Client: My target is a bacterial glutaredoxin domain-containing protein: MSKVTMYVKDGCPYCAAARKHFTEEGYEITEINVPKTPGAREKMLELSGGKSMVPVIVAEDGTVTVGFGGG

My starting binder is an antibody Fv: VH: EVQLVESGGGLIQPGGSLRLSCAASGLTFSDNIFSWVRQAPGKGLEWVSVIELDGSSNYADSVKGRFTISRDNSKNTLYLQMNSLRAEDTAVYYCARVDPFKDSWGQGTLVTVSS VL: DIQMTQSPSSLSASVGDRVTITCQASQDVSGYLNWYQQKPGKAPKLLIYDTSNLQTGVPSRFSGSGSGTDFTFTISSLQPEDIATYYCQQDVELPWTFGQGTRLEIK

The two are predicted to dock like this:
Amino acid sequence: MSKVTMYVKDGCPYCAAARKHFTEEGYEITEINVPKTPGAREKMLELSGGKSMVPVIVAEDGTVTVGFGGG
Amino acid sequence: EVQLVESGGGLIQPGGSLRLSCAASGLTFSDNIFSWVRQAPGKGLEWVSVIELDGSSNYADSVKGRFTISRDNSKNTLYLQMNSLRAEDTAVYYCARVDPFKDSWGQGTLVTVSS
Amino acid sequence: DIQMTQSPSSLSASVGDRVTITCQASQDVSGYLNWYQQKPGKAPKLLIYDTSNLQTGVPSRFSGSGSGTDFTFTISSLQPEDIATYYCQQDVELPWTFGQGTRLEIK
Repeated sequence: MSKVTMYVKDGCPYCAAARKHFTEEGYEITEINVPKTPGAREKMLELSGGKSMVPVIVAEDGTVTVGFGGG
Repeated sequence: EVQLVESGGGLIQPGGSLRLSCAASGLTFSDNIFSWVRQAPGKGLEWVSVIELDGSSNYADSVKGRFTISRDNSKNTLYLQMNSLRAEDTAVYYCARVDPFKDSWGQGTLVTVSS
Repeated sequence: DIQMTQSPSSLSASVGDRVTITCQASQDVSGYLNWYQQKPGKAPKLLIYDTSNLQTGVPSRFSGSGSGTDFTFTISSLQPEDIATYYCQQDVELPWTFGQGTRLEIK
């Protein structure tokens, strides 16, 4: 089972789209609500290279994607 | 082009009910998250409610239990059912797409709650 | 709930002036701070999202900066069409909240 970790916030449309996408692809998703999780903002910024745009998506192999779809 | 058009506002007595509609065109409705935001005459903006892609909803405390947001994807329409209306609910009600890249608002519909 | 406080509540400035509006959140909003413009009788229009990102089609005279709880909105050279009320808004957590607004007039 493929796994992803997603750093998210409430009411984020791109976070909802990412969740739908990875669910449909059969991924096991771990969501971390950044504003509500102590230490998560610091960890997210470390992973994203200083970018606060959500979602920040971390694949099992360590690949980090900032954002999802949009535009 | 994207258009959001609110309707259903009007004058109602306290305790009454109204249903607002927001007809959307020029977008894939089922792929979008929508909210209602209101503005009392001469006052600032107040978020009222949001409905997610899966139909789950959230409300401001001031309207919780009285207002219900819903969507009909087959009609490209967002709704706000407002029950037990109070004078402080008097406002222009805007529907808005929740998307900073594609900011879209209707022009608003006025709800006046008065004896 | 996160309260948003804008300063000033109103201001009057001349065409060509640099205008600065500040917004203070009651707690850290993690940079999820937006700025809206509302002209009389019209719906709000998003100008800046997530502190400093200009919405498509927004003139470059508009800018935003800040972090933590303290944010600034700037018009570098005021134009007649910039007469409006400006609102900051956080969307870091529900309920999403707006500042009380800053009414900008041309003198």

How does it sit?

Consultant: Every structure and binding outcome here is computed, not measured. Numbering runs sequentially along each chain, and residues not marked heavy or light are the target's.

Heavy Ile33 and Val98 rest against Pro13, and heavy Leu53 against Ala16. Heavy Asp99 hydrogen-bonds to Tyr14, heavy Phe101 covers Tyr14 and Met53, and heavy Lys102 meets Gly71. Light Tyr32 lies against Lys9 and Ser52, light Asp91 forms a salt bridge with Lys9, light Val92 meets Pro35, and light Trp96 covers Gly11. This is our first working design, against which a candidate is judged.

Client: Is heavy isoleucine 33 to glutamate, with heavy phenylalanine 101 to aspartate, deleterious to binding?

Consultant: Yes, it is predicted to be deleterious. Both substitutions put acids where hydrophobic side chains meet Pro13, Tyr14 and Met53. Burying charge there may be costly, but the candidate has no reliable placement to show it.

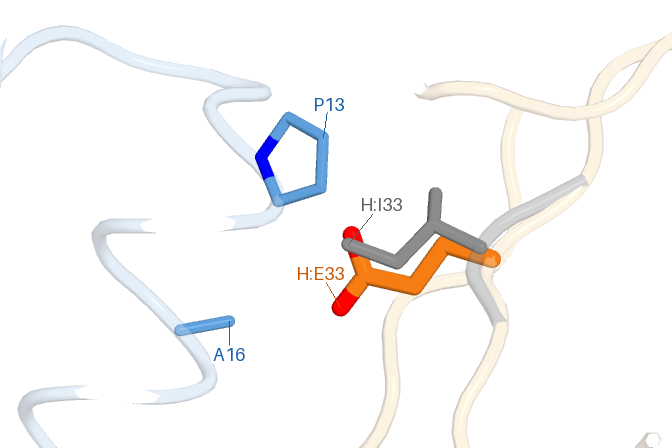
Heavy isoleucine 33 to glutamate, overlaid on the earlier pose near Pro13 and Ala16, with the old side chain gray, the new one orange and target residues blue. Each close-up shows one of several predicted models, with close polar atoms joined by dashes; the discussion ignores those that don't recur across predictions.

Client: Does heavy phenylalanine 101 to arginine, with light tyrosine 32 to leucine, improve affinity?

Consultant: No, predicted affinity drops. The pair removes the rings lying against Tyr14 and Met53 on the heavy side and Lys9 and Ser52 on the light. The docking is again uncertain, and either loss could be responsible.

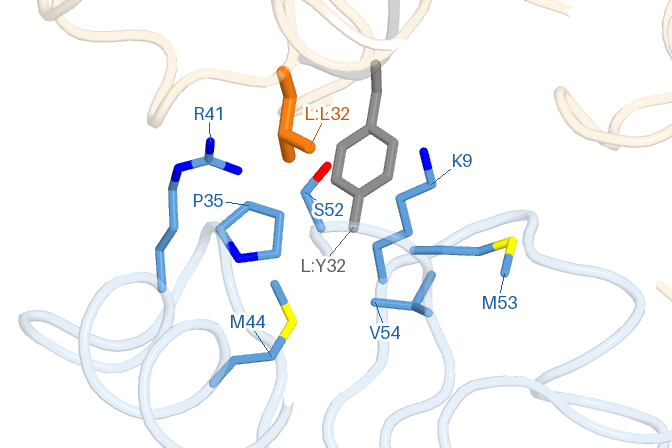
Light tyrosine 32 to leucine, with Lys9, Ser52 and Met53 among the target residues shown.

Client: Assume heavy glutamate 52 to aspartate and heavy proline 100 to methionine. Is binding predicted to drop?

Consultant: No, it's predicted to stay level. The shorter acid gives up a faint contact with Gly11, and the methionine only grazes Lys9, where proline has no lasting contact. Little is lost or gained.

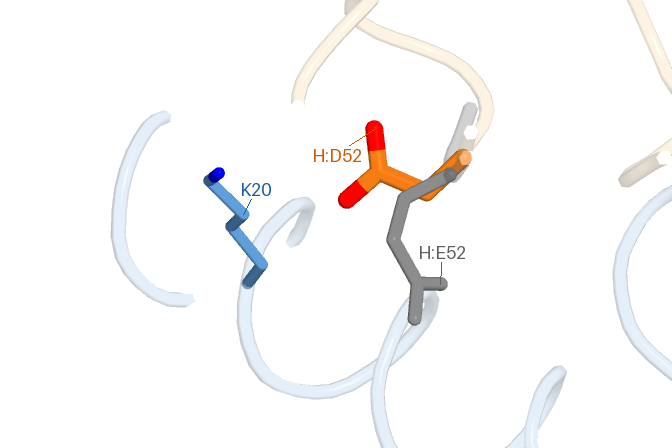
Heavy glutamate 52 to aspartate, with target Lys20.

Client: Is the binder worse than the working design after heavy phenylalanine 101 to asparagine and light tryptophan 96 to lysine?

Consultant: No, it is expected to bind about the same. The asparagine leaves Tyr14 and just brushes Met53. The lysine keeps the Gly11 contact and hydrogen-bonds to its backbone, but sits near the like-charged Lys9. The binder shifts, adding light-chain contacts with Pro35 and Ser52 that may offset the losses.

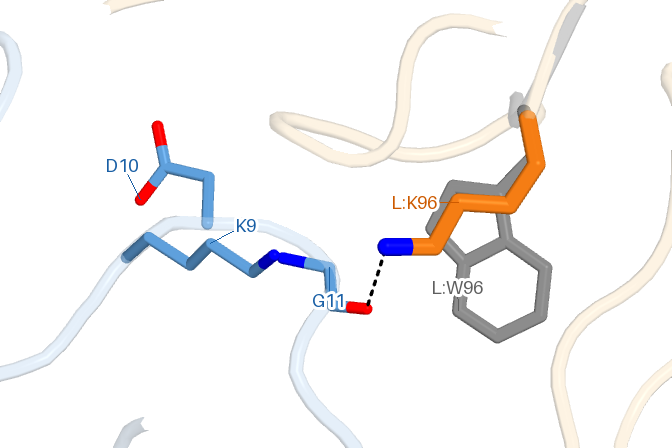
Light tryptophan 96 to lysine, with Lys9, Asp10 and Gly11.

Client: Up, down or flat: how does heavy isoleucine 33 to tyrosine, with heavy phenylalanine 101 to glutamine, affect binding?

Consultant: Flat, by prediction. In a shifted pose, the tyrosine hydrogen-bonds to the Pro13 backbone and reaches Tyr14, while the glutamine retains only Met53. One ring may be standing in for the other.

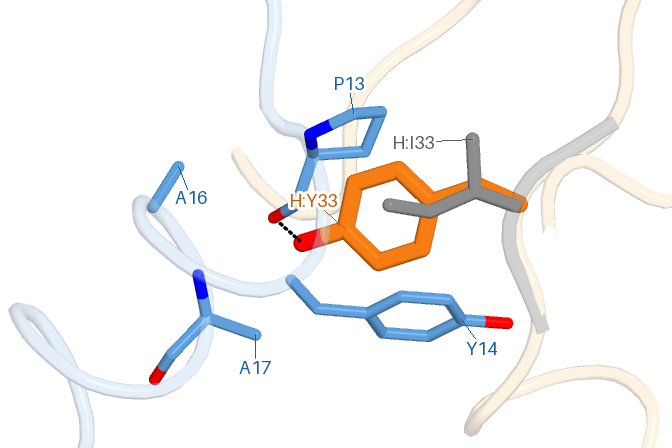
Heavy isoleucine 33 to tyrosine, with Pro13, Tyr14, Ala16 and Ala17.

Client: Would you expect heavy leucine 53 to proline, with light valine 92 to glycine, to destabilise the complex?

Consultant: No, the modelled complex is stabilised, and this becomes the working design. The proline lets go of Ala16 and the glycine hardly reaches Pro35, but light Ser30 and Glu93 now settle against Pro35. Removing the valine may make room for them, though neither substitution can be credited alone.

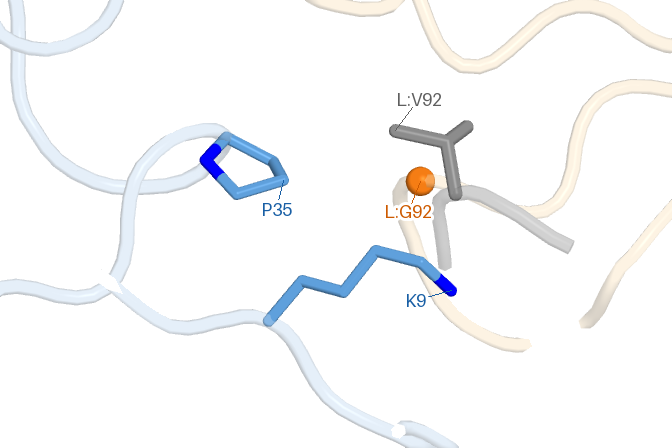
Light valine 92 to glycine, with Lys9 and Pro35.

Client: Is light glycine 31 to valine, with light aspartate 91 to tyrosine, deleterious?

Consultant: Yes, according to the prediction. The valine trades a faint contact with Arg41 for one with Met53. The tyrosine keeps a backbone hydrogen bond to Lys9 but cannot form the salt bridge. The binder also moves, parting heavy Ile33 from Pro13 and heavy Asp99 from Tyr14, so the added bulk may fit poorly.

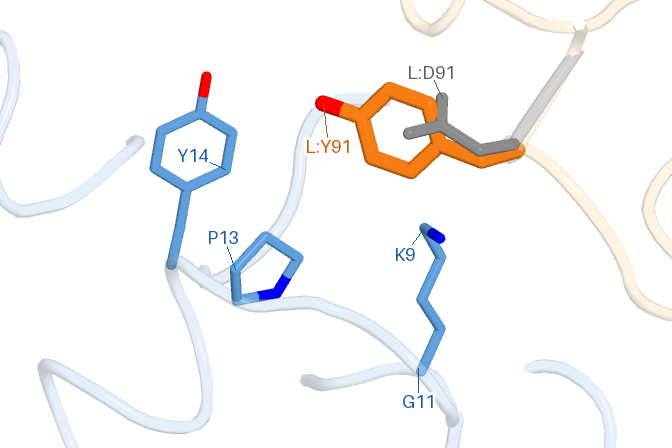
Light aspartate 91 to tyrosine, with Lys9, Gly11, Pro13 and Tyr14.

Client: Tell me whether light glutamate 93 to leucine improves affinity.

Consultant: Yes, predicted affinity improves greatly, and the leucine joins the working design. Glutamate lies against Pro35; leucine contacts both Pro35 and Lys36. A proline ring and a lysine's hydrocarbon stem offer nonpolar surface, which leucine can probably cover without the cost of stripping water from a charge.

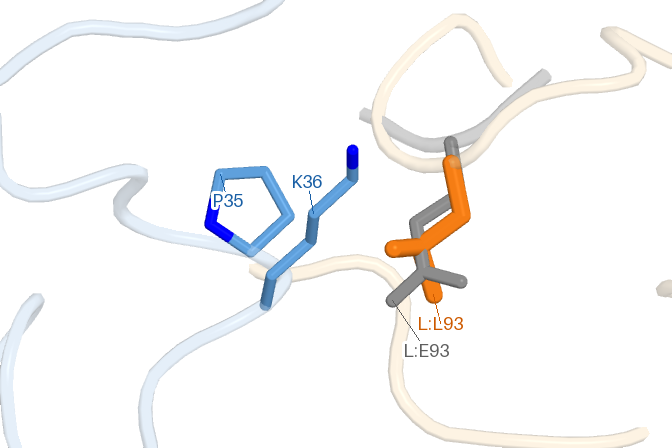
Light glutamate 93 to leucine, with Pro35 and Lys36.

Client: Assume light serine 30 to isoleucine and light leucine 94 to aspartate. Is binding predicted to drop?

Consultant: Yes, it's predicted to drop steeply. The isoleucine leans on Arg41, but the serine's Pro35 contact and backbone hydrogen bond to Arg41 are gone. The aspartate pairs with Lys36, yet places negative charge beside Asp10, where leucine fits snugly. Repulsion may contribute, as may lost heavy-chain contacts with Tyr14 and Met53.

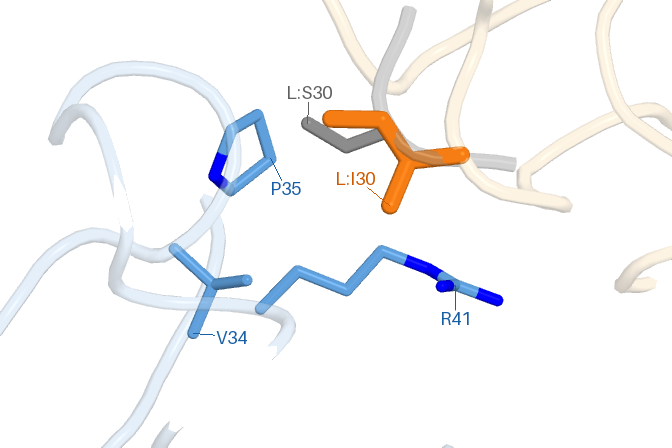
Light serine 30 to isoleucine, with Val34, Pro35 and Arg41.

Client: Is the binder worse after light glycine 31 to aspartate and light tyrosine 32 to threonine?

Consultant: Yes, it is expected to bind much worse. The glycine only skims Arg41, but the tyrosine spans Lys9 and Pro35, a reach threonine lacks. I suspect the missing ring, although the acid could also matter and no dependable pose emerges.

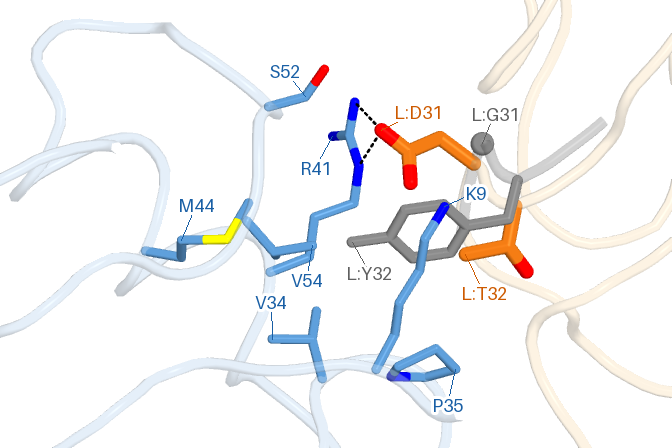
Light glycine 31 to aspartate and tyrosine 32 to threonine, with target residues including Lys9, Pro35 and Arg41.

Client: Up, down or flat for light glycine 92 to tryptophan with light leucine 94 to isoleucine?

Consultant: Up, in the prediction, and both enter the working design. Where glycine scarcely meets Lys9 and Pro35, tryptophan presses against both and Val34. The isoleucine keeps the Asp10 contact. As the pose shifts, heavy Asp99 leaves Pro13 and Tyr14, while salt bridges link heavy Asp31 to Lys20 and light Asp28 to Arg41. The ring's broad nonpolar coverage is a plausible cause, but its effect isn't isolated.

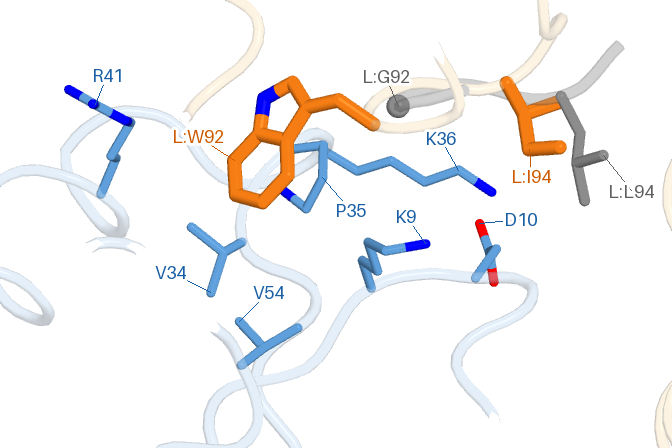
Light glycine 92 to tryptophan and leucine 94 to isoleucine, with target residues including Lys9, Asp10, Val34 and Pro35.

Client: Would you expect light serine 30 to aspartate, with light tryptophan 92 to aspartate, to destabilise the complex?

Consultant: Yes, the modelled complex is strongly destabilised. Light Asp30 forms a salt bridge with Arg41, but light Asp28 loses its own, and the serine's hydrogen bond to the Ser52 backbone disappears. Light Asp92 makes only a backbone hydrogen bond to Lys9, abandoning Val34 and Pro35. Moving a salt bridge apparently cannot repay those losses.

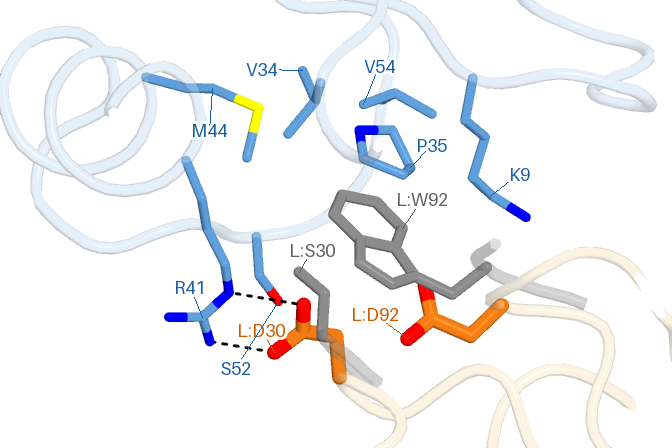
Light serine 30 and tryptophan 92, each to aspartate, with target residues including Lys9, Val34, Pro35 and Arg41.

Client: Is heavy valine 98 to isoleucine deleterious?

Consultant: No, it is predicted to be neutral, so valine stays. Valine brushes Gly11 and Pro13; isoleucine sits more firmly on Pro13, and heavy Pro100 gains Pro13 and Tyr14. The contacts don't explain why this brings no benefit.

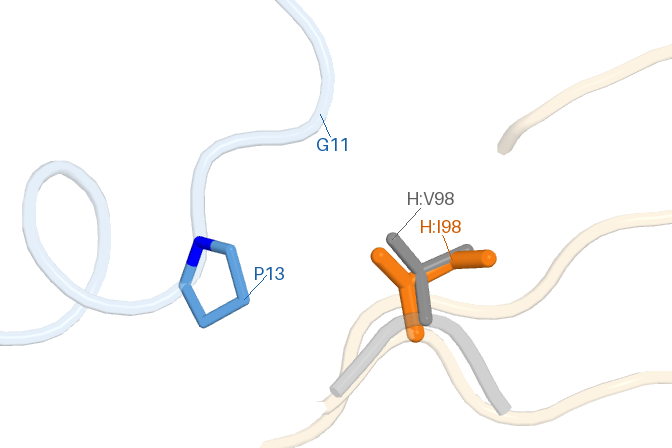
Heavy valine 98 to isoleucine, with Gly11 and Pro13.

Client: Does heavy glutamate 52 to histidine, with heavy proline 53 to arginine, improve affinity?

Consultant: No, predicted affinity drops sharply. The histidine keeps the hydrogen bond to the Gly11 backbone and removes an acid from beside Asp10, which looks helpful. But the proline by now rests on Ala16, and the arginine swaps that contact for a positive charge near Lys20. That repulsion is the likelier culprit.

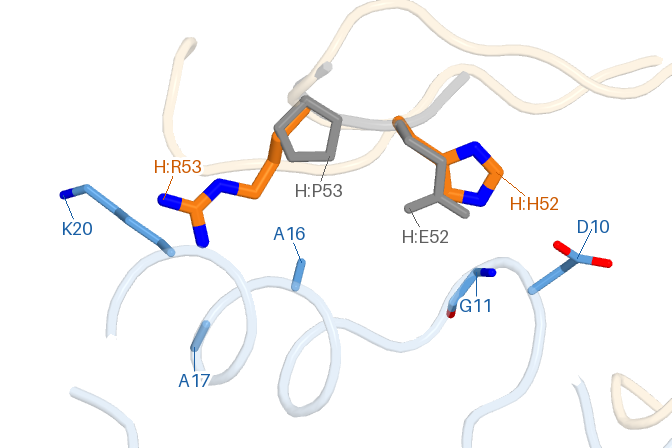
Heavy glutamate 52 to histidine and proline 53 to arginine, with Asp10, Gly11, Ala16, Ala17 and Lys20.

Client: Assume light serine 30 to tyrosine. Is binding predicted to drop?

Consultant: Yes, it's predicted to drop. The tyrosine still hydrogen-bonds to Arg41, but merely leans on Ser52 where serine bonds to the backbone. Light Asp28 loses its salt bridge, and light Tyr32 slips from Met53 and Val54 towards Ser52. The larger side chain seems to unsettle its neighbours.

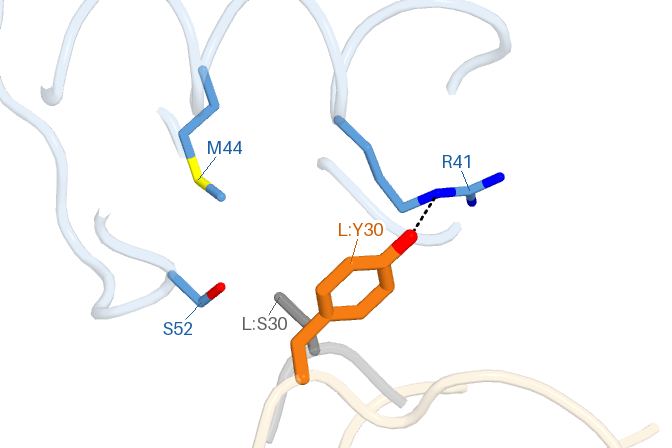
Light serine 30 to tyrosine, with Arg41, Met44 and Ser52.

Client: Is the binder worse after heavy aspartate 31 to asparagine and light aspartate 91 to asparagine?

Consultant: No, it is expected to bind about the same. The Lys20 salt bridge fades to a glancing contact, suggesting it contributes little. Light residue 91 holds Lys9 through a backbone hydrogen bond at this stage, and the similarly sized asparagine preserves it.

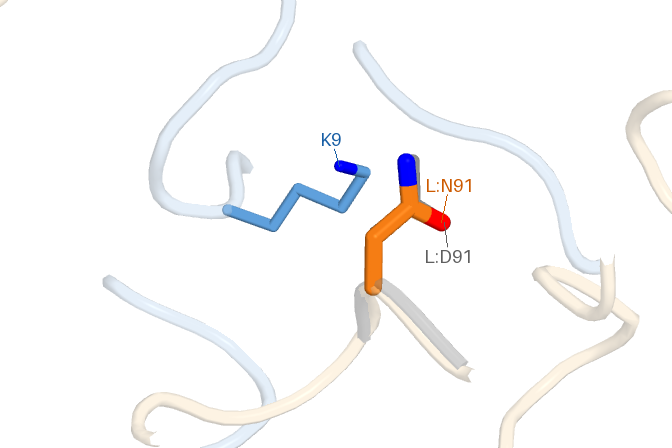
Light aspartate 91 to asparagine, with Lys9.

Client: Up, down or flat for light isoleucine 94 to arginine?

Consultant: Down, by a large predicted margin. The arginine keeps the Asp10 contact and adds a salt bridge, but approaches the positive Lys36. Light Ser30 loses Ser52, and light Tyr32 loses Met53 and Val54. Recall the aspartate here: with Asp10 and Lys36 both close, either charge finds a partner and an opponent, which probably favors a neutral side chain.

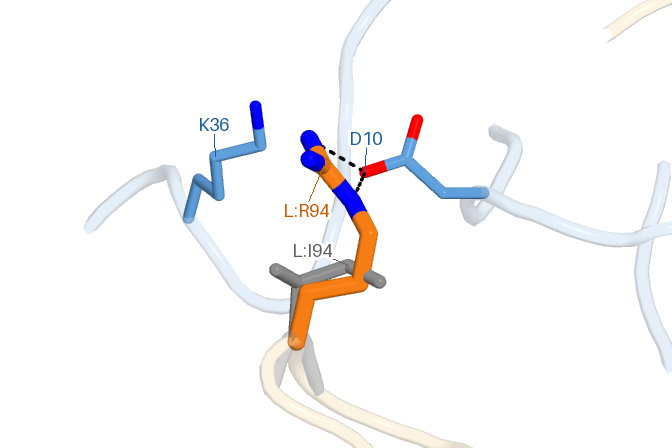
Light isoleucine 94 to arginine, with Asp10 and Lys36.

Client: Would you expect heavy aspartate 31 to glutamate, with light tyrosine 32 to lysine, to destabilise the complex?

Consultant: Yes, the modelled complex is destabilised. The glutamate loses the Lys20 salt bridge. The lysine keeps Lys9 and hydrogen-bonds to the Ser52 backbone, but gives up the tyrosine's hold on Met53 and Val54. Since losing that bridge is tolerated in the asparagine candidate, the missing ring probably matters more.

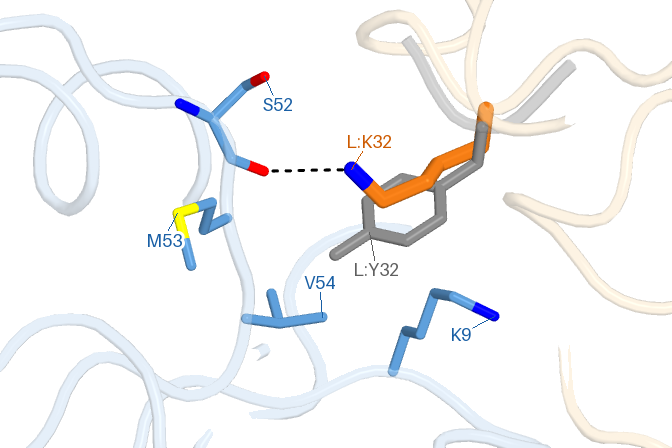
Light tyrosine 32 to lysine, with Lys9, Ser52, Met53 and Val54.

Client: Which design is best overall?

Consultant: The working design with heavy leucine 53 to proline, light valine 92 to tryptophan, light glutamate 93 to leucine and light leucine 94 to isoleucine. It is predicted to bind far better than the start, with a confidently modelled interface.

Its sequence is: VH: EVQLVESGGGLIQPGGSLRLSCAASGLTFSDNIFSWVRQAPGKGLEWVSVIEPDGSSNYADSVKGRFTISRDNSKNTLYLQMNSLRAEDTAVYYCARVDPFKDSWGQGTLVTVSS VL: DIQMTQSPSSLSASVGDRVTITCQASQDVSGYLNWYQQKPGKAPKLLIYDTSNLQTGVPSRFSGSGSGTDFTFTISSLQPEDIATYYCQQDWLIPWTFGQGTRLEIK

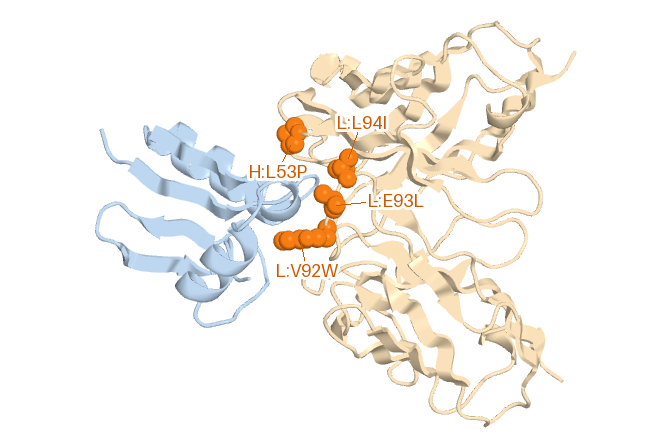
The final complex, with the target pale blue, the binder pale orange and side chains that differ from the start as orange spheres.

Client: What does this target want from a binder?

Consultant: The predictions favor hydrophobic side chains along light 92 to 94: tryptophan over Lys9, Val34 and Pro35, leucine on Pro35, and isoleucine or leucine beside Asp10. The leucine at light 93 is the clearest individual gain. They also favor a small serine at light 30, hydrogen-bonding to Arg41 and Ser52, and tyrosine at light 32 across Lys9, Met53 and Val54, although that ring is only ever replaced alongside another substitution. Aspartate or asparagine suits light 91.

On the heavy side, they favor uncharged residues at 33 and 101 around Pro13 and Tyr14, and proline at 53 by Ala16, with some latitude at 31 and 98.

They argue against charge at light 92 to 94, bulk at light 30, and a positive residue facing Lys20. Despite this site's many charges, covering its nonpolar surface is predicted to pay better than adding salt bridges.